Mutating an antibody Fv against a Bacillota restriction endonuclease

The target is a restriction endonuclease from Bacillota, or possibly one domain of it: MGDGELTLHKGELAILTQNGGLDNVLKPLTREIKLFDSYVAGTSFIKDSTVFDELSEGDKLILRREENKFDDKAIVILTENEKKLGYVPEKDNVVFSRLMDAGKLLTARITKIKKLSESYTQIGIDIYLVDF

Its site consists mostly of loops, one bearing Phe45, Ile46 and Lys47, another Asn68, Lys69, Phe70 and Asp71. Nearby lie Lys84, the strand residue Tyr87 and the helix residue Glu90.

The starting antibody Fv is: VH: QVQLVQSGAEVKKPGASVKVSCKGSGYTDGYFSIHWVRQAPGQRLEWIGEIIYKKRETKYNQKFKGRVTLTVDISASTAYMELSSLRSEDTAVYYCARADIEFGMSIWGQGTLVTVSS VL: DVVMTQSPLSLPVTPGEPASISCRSSQSLLDSKGDNKLNWYLQKPGQSPQLLIYGASDRFSGVPDRFSGSGSGTDFTLKISRVEAEDVGVYYCMQSLQTPYTFGQGTKVEIK

Predicted starting complex, target first:
């Protein structure tokens, strides 16, 4: 039975009990599918620019739809502590806003950080679909 | 880093029009609007209107009904305010200001003196 | 239109002393999210306005911590804990809840 059917054997069951049981196995059954290479727009508008000093490459970011008079497709980018970093660029957000409005969970991860001045930081990101 | 640079002072006669420019640097990326605010000599600041930079959607103070037009030239990173049918009471310093959703009007131009005299 | 009323209109101060400026609106400035749509600006002599406080109480980037804003709804206060010579100018409150956006009369702070 190697055709994608899930089968547990005695040894696999022992591993599950060693690693915290079925709760641990069920919890990590998510994956991230890379959709797009992008960046964080509007970093120069951010209230607390010290948030950029706390970032590292590989950091996970939250994407959230925002009620926004400037763009009805706006997607705000937050740290895991929900501190605002900026937005998904308007030129890139049409498909992603539609996916999120359809109930899909999107995340991002930092790929590049470049501090060009005291007041200007460039942040590259990859956008992922979280697949349950 | 973001700066707004306005056009120079103007002297106009009653009934004429004036067009003030507001050039921004480094602000093509992000969500913002350009507001226009004036200050007559010795008076409080007075809001004229707003243009959402990329959408070109406008809101005007009804006090200026039909006399003010706000426009943008995105390729030139420049916003414009045109005020027509000038009166002596329109003599003021005219400011542009960039506003975002979080801070509102946080970055201001240097101001443009418009003098309306016979 | 929302009317913004400041007091005092003139505020002579001695350097190192505190200053307090009141702003009252003719209607509540709370939006549907519970945020106060009130900003404080300083216009130094010969300069354009600069943002000090947004959302009634939040300091803008680079604003010294001697400036603080407080209040909610219709009554707001700007405080300067220790006035410095560079703090002279006219202070304005502004509401951005509804158009037209409106400013107070201004409070002229000067060294006596």

Binder residues carry H: for the heavy chain or L: for the light, and target residues have no prefix. Numbering is sequential along each chain. Every structure and binding outcome here comes from computation, not experiment.

Q: In round 1, what does H:Ile101→Pro do to a CDR-H3 position that rests against Asn68?

A: It is predicted to impair binding severely, and is dropped. No reliable pose emerges to explain why, though proline may restrict the loop's backbone unfavorably.

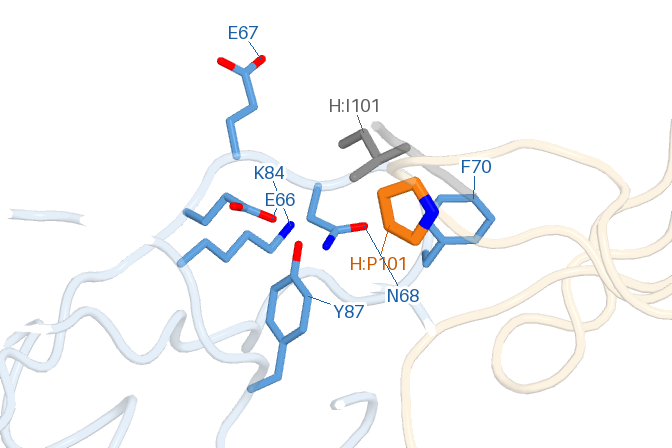
H:Ile101→Pro near Asn68, Phe70 and Tyr87, with the old side chain gray, the new one orange and target residues blue. Only one of the repeated predictions is pictured each time, with dashes for its possible hydrogen bonds; a bond that most other predictions lack is treated as absent in the text.

Q: H:Ser33 in CDR-H1 touches Phe70, while H:Phe103 in CDR-H3 lies against Phe45, Ile46 and Lys47. What comes of combining H:Ser33→Phe and H:Phe103→Gln?

A: The pair is expected to reduce affinity greatly, so the starting design stays. The complex cannot be modelled with confidence. Crowding at Phe70 or loss of an aromatic contact could be responsible, but the two cannot be separated.

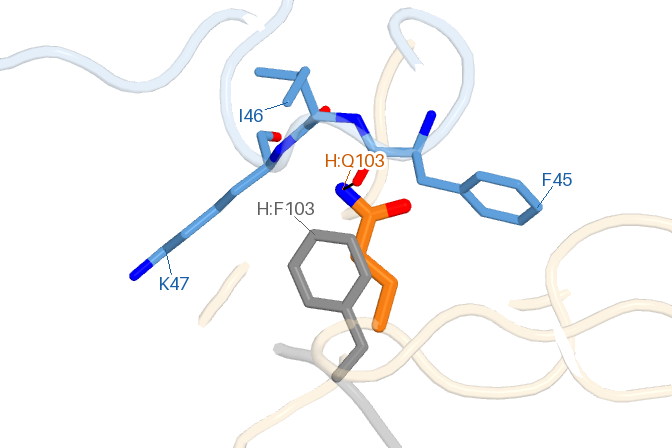
H:Phe103→Gln beside Phe45, Ile46 and Lys47.

Q: How does H:Asp29→Trp fare in CDR-H1, where the aspartate touches Ala41?

A: It is predicted to improve binding greatly and is carried forward in the best design so far. The tryptophan lies against Gly42, Phe45 and Tyr87, and its broad ring probably suits this aromatic patch better than a small carboxylate does.

Elsewhere, the H:Gly30 backbone gains a hydrogen bond to Glu90, H:Ile52 reaches Lys69 and H:Ile101 reaches Tyr87. Lost are the bond from H:Tyr31 to Asn93 and the contacts of H:Ser33 with Phe70 and H:Arg98 with Phe45.

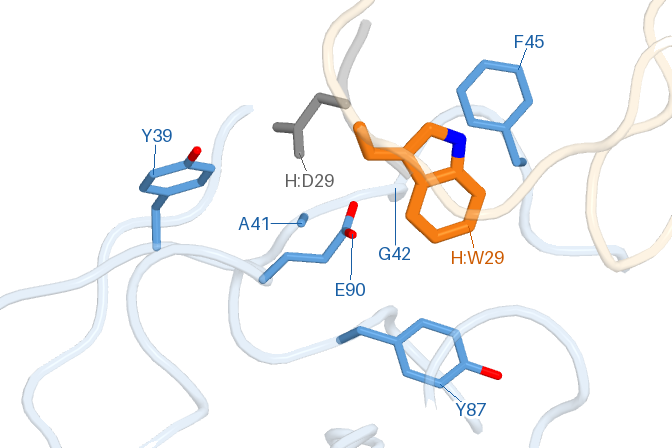
H:Asp29→Trp among Ala41, Gly42, Phe45 and Tyr87.

Q: H:Tyr53 in CDR-H2 makes no consistent contact with the target. What happens with H:Tyr53→Arg?

A: This mutation is expected to hurt badly and is discarded. The arginine finds no lasting partner either, while the H:Gly30 bond to Glu90 and the H:Ile101 contact with Tyr87 disappear. The effect seems indirect, perhaps because the tyrosine supports neighboring loops.

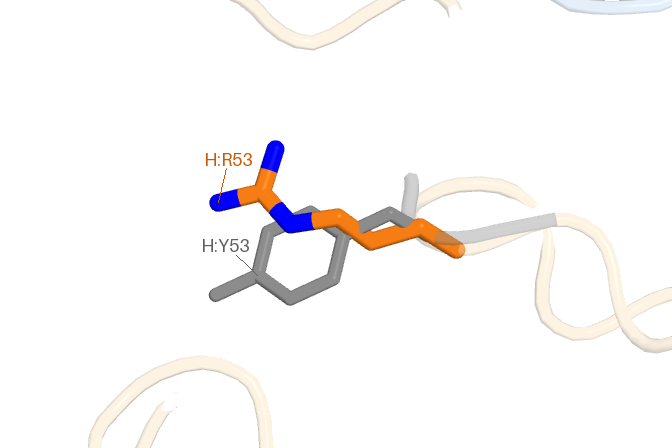
H:Tyr53→Arg, with no target residue near enough to draw.

Q: Round 5 brings H:Tyr31→Leu in CDR-H1. The tyrosine touches Phe70, Asp71, Ala74, Tyr87 and Glu90, and hydrogen-bonds to Asp71. How does leucine compare?

A: It is expected to reduce affinity sharply, so tyrosine stays. Leucine still meets Phe70 and Asp71 but gives up the rest, although H:Lys54 now leans on Glu90. It likely lacks the reach to fill this spot, and it has no hydroxyl for Asp71.

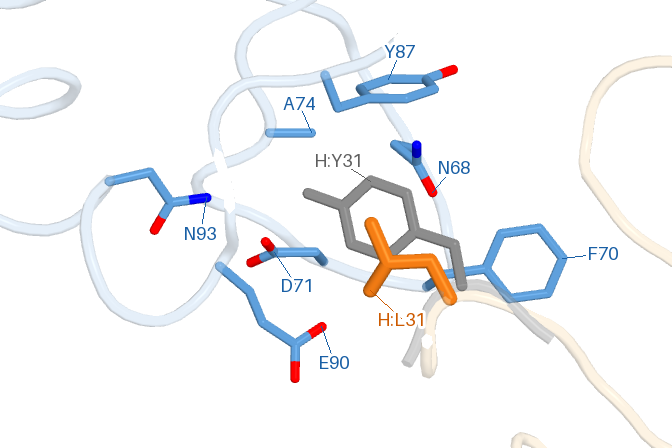
H:Tyr31→Leu among Phe70, Asp71, Ala74, Tyr87 and Glu90.

Q: In the best design so far, H:Ile101 sits against Phe70 and Tyr87. What is the effect of H:Ile101→Phe?

A: The swap is predicted to impair binding and is not kept. Phenylalanine touches the same two rings, and L:Asp58 adds packing against Lys47, so the contacts do not explain the loss. The larger side chain may simply fit less well.

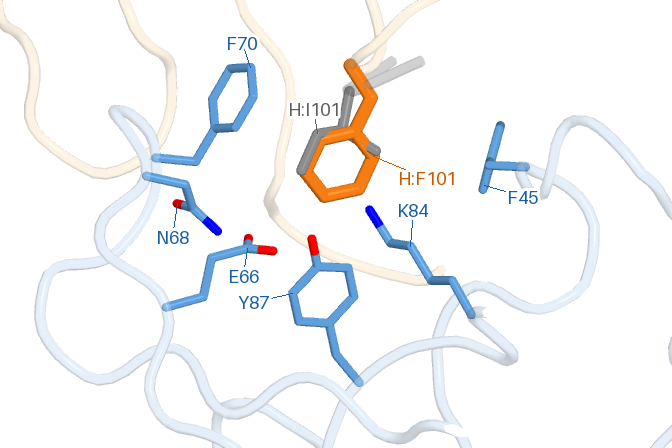
H:Ile101→Phe beside Phe70 and Tyr87.

Q: What about H:Gly30→Tyr in CDR-H1, where the glycine backbone hydrogen-bonds to Glu90?

A: It is expected to hurt, and glycine remains. The tyrosine only grazes Glu90, without the bond, and H:Ile101 loses Tyr87, though H:Tyr31 picks up Asn68. Glycine may allow a backbone shape that a bulky residue disfavors.

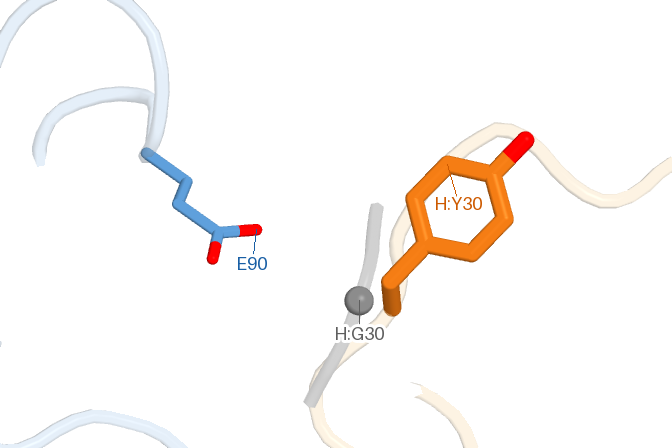
H:Gly30→Tyr next to Glu90.

Q: H:Lys55 in CDR-H2 lies along Phe70 and hydrogen-bonds to the backbone of Lys69. How does H:Lys55→Trp turn out?

A: Tryptophan is predicted to impair binding heavily and is rejected. It keeps touching Phe70 and bonds to that residue's backbone instead. H:Tyr31 gains Asn68 and H:Lys54 gains Glu90, but H:Gly30 and H:Tyr31 both lose Glu90, and H:Asp100 loses Phe45. Accommodating the large ring may shift the wider interface.

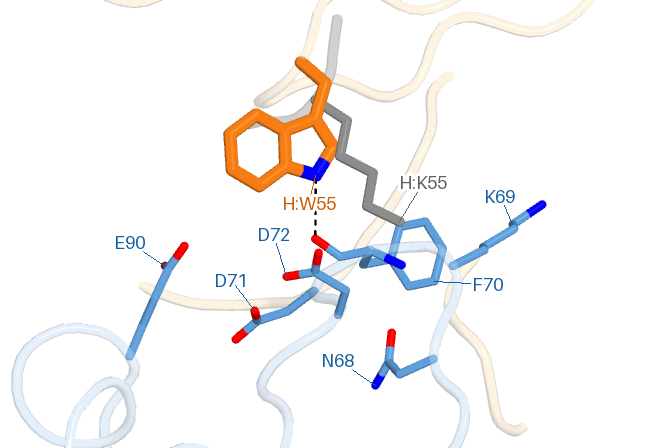
H:Lys55→Trp near Lys69 and Phe70.

Q: Round 9 pairs H:Ala99→Ser with H:Ile101→Pro in CDR-H3. The alanine just brushes Phe70, and the isoleucine contacts Phe70 and Tyr87. What results?

A: Together they are expected to reduce affinity, and neither is retained. Serine still only brushes Phe70, while proline keeps Phe70 but loses Tyr87. The H:Gly30 bond to Glu90 and the H:Phe103 contact with Lys47 also go. Round 1 makes proline the likelier cause, but serine is not tested alone.

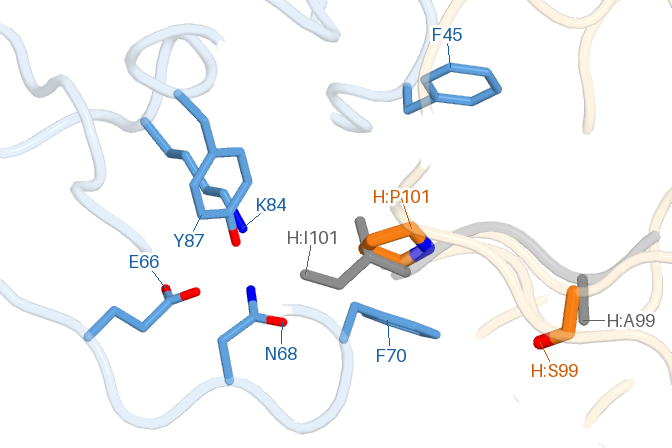
H:Ala99→Ser and H:Ile101→Pro near Phe70 and Tyr87.

Q: L:Asp58 in CDR-L2 forms a salt bridge with Lys47. What follows from L:Asp58→Lys?

A: The reversal is expected to hurt greatly and is set aside. The new lysine has no stable target contact and is plausibly repelled by Lys47. H:Val2 and H:Arg98 gain Phe45 and H:Ser33 gains Phe70, but H:Gly30 loses Glu90, H:Asp100 loses Phe45 and H:Ile101 loses Tyr87, suggesting that the whole Fv shifts.

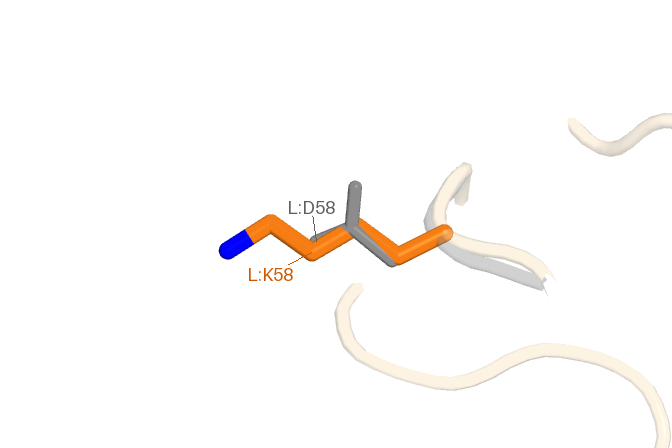
L:Asp58→Lys, with the old binder overlaid on the new pose and no target residue close enough to draw.

Q: H:Glu102 in CDR-H3 touches Ile46, bonds to the Lys47 backbone and forms a salt bridge with Lys84, while H:Tyr31 spans the patch around Asp71. How do H:Tyr31→Met and H:Glu102→Ile do together?

A: They are predicted to impair binding severely, and both are dropped. There is no trustworthy pose to inspect. Removing polar partners for Asp71 and Lys84 could matter, but neither mutation can be singled out.

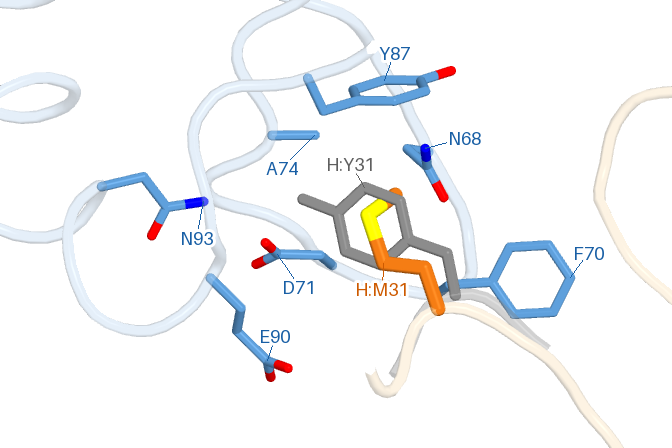
H:Tyr31→Met among Phe70, Asp71, Tyr87 and Glu90.

Q: Round 12 combines H:Glu102→Asp, at that same partner of Lys84, with L:Tyr54→Gln, at a framework position resting on Lys47. What is the outcome?

A: The pair is expected to enhance affinity, and both mutations join H:Trp29 in the best design so far. Aspartate keeps the Lys84 salt bridge but lets go of Ile46 and Lys47, and glutamine scarcely reaches Lys47. Meanwhile H:Ile101 gains Asn68 and H:Phe103 gains Ile46. The smaller side chains may let CDR-H3 settle more snugly, though their separate contributions are unknown.

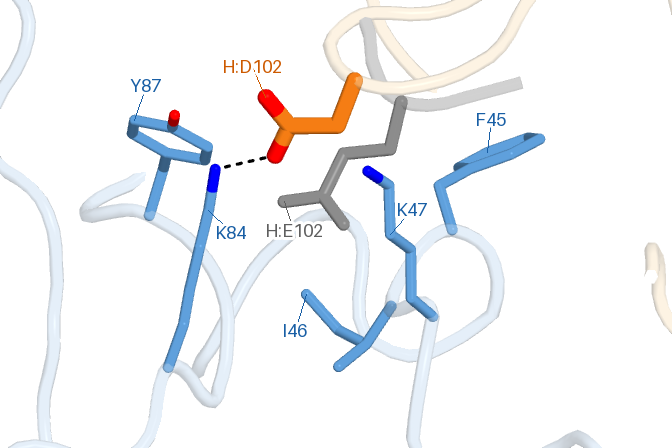
H:Glu102→Asp near Ile46, Lys47 and Lys84.

Q: H:Arg98, at the base of CDR-H3, makes only glancing contact with Phe45. What does H:Arg98→Tyr bring?

A: It is expected to reduce affinity steeply, so arginine stays. The tyrosine does settle against Phe45, but H:Phe103 loses both Phe45 and Ile46. The new ring seems to displace a more useful one.

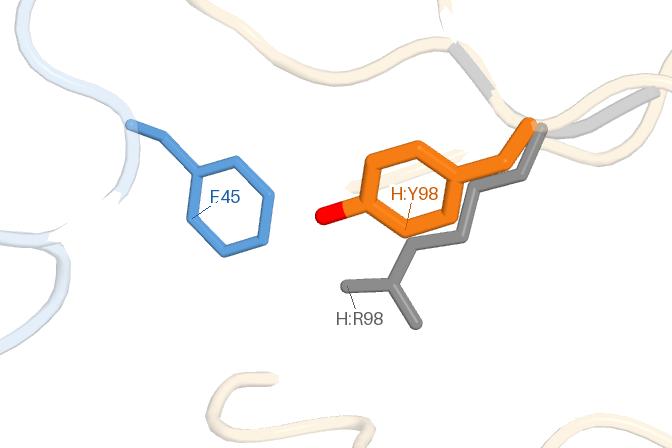
H:Arg98→Tyr beside Phe45.

Q: H:Tyr31 still bonds to Asp71 and touches its surroundings, and H:Asp100 in CDR-H3 rests on Phe45. What happens with H:Tyr31→Asn plus H:Asp100→Glu?

A: This combination is predicted to impair binding greatly and is discarded. The modelled pose is too uncertain to reveal a cause. Losing the tyrosine fits rounds 5 and 11, although the longer acid may contribute.

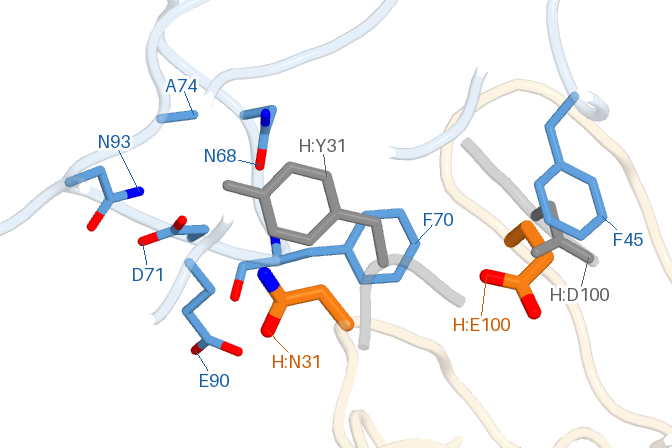
H:Tyr31→Asn and H:Asp100→Glu near Phe45, Phe70, Asp71 and Glu90.

The best design overall comes from round 12. Its mutations, H:Asp29→Trp, H:Glu102→Asp and L:Tyr54→Gln, are together predicted to improve binding greatly over the start, with a confidently modelled interface: VH: QVQLVQSGAEVKKPGASVKVSCKGSGYTWGYFSIHWVRQAPGQRLEWIGEIIYKKRETKYNQKFKGRVTLTVDISASTAYMELSSLRSEDTAVYYCARADIDFGMSIWGQGTLVTVSS VL: DVVMTQSPLSLPVTPGEPASISCRSSQSLLDSKGDNKLNWYLQKPGQSPQLLIQGASDRFSGVPDRFSGSGSGTDFTLKISRVEAEDVGVYYCMQSLQTPYTFGQGTKVEIK

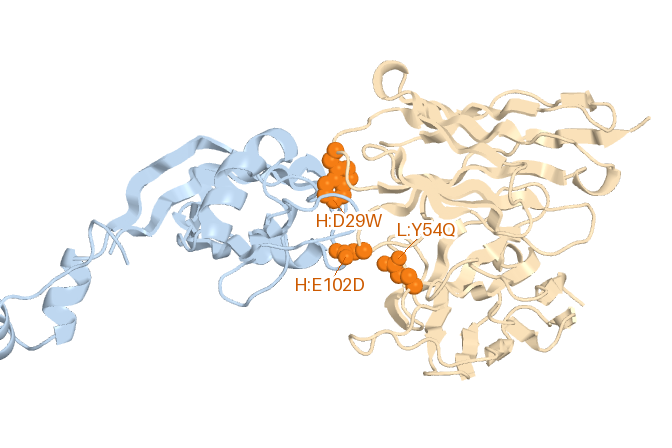
The final complex, with the target pale blue, the binder pale orange and side chains that differ from the start as orange spheres.

Against this target, the predictions favor aromatic and hydrophobic coverage of Phe45, Phe70 and Tyr87. That means tryptophan at H:29, tyrosine at H:31 with its bond to Asp71, isoleucine at H:101 and phenylalanine at H:103, with H:Ile52 alongside. Around this core they favor acids facing the target's lysines: L:Asp58 for Lys47, the untested H:Glu50 for Lys69, and H:Asp102 for Lys84, the last in company with L:Gln54. Glycine at H:30 and lysine at H:55 preserve hydrogen bonds to Glu90 and the Lys69 backbone.

The predictions disfavor replacing H:Tyr31, proline or phenylalanine at H:101, and positive charge at L:58 or H:53. They also disfavor the large rings tried at H:30, H:55 and H:98, each of which costs existing contacts elsewhere.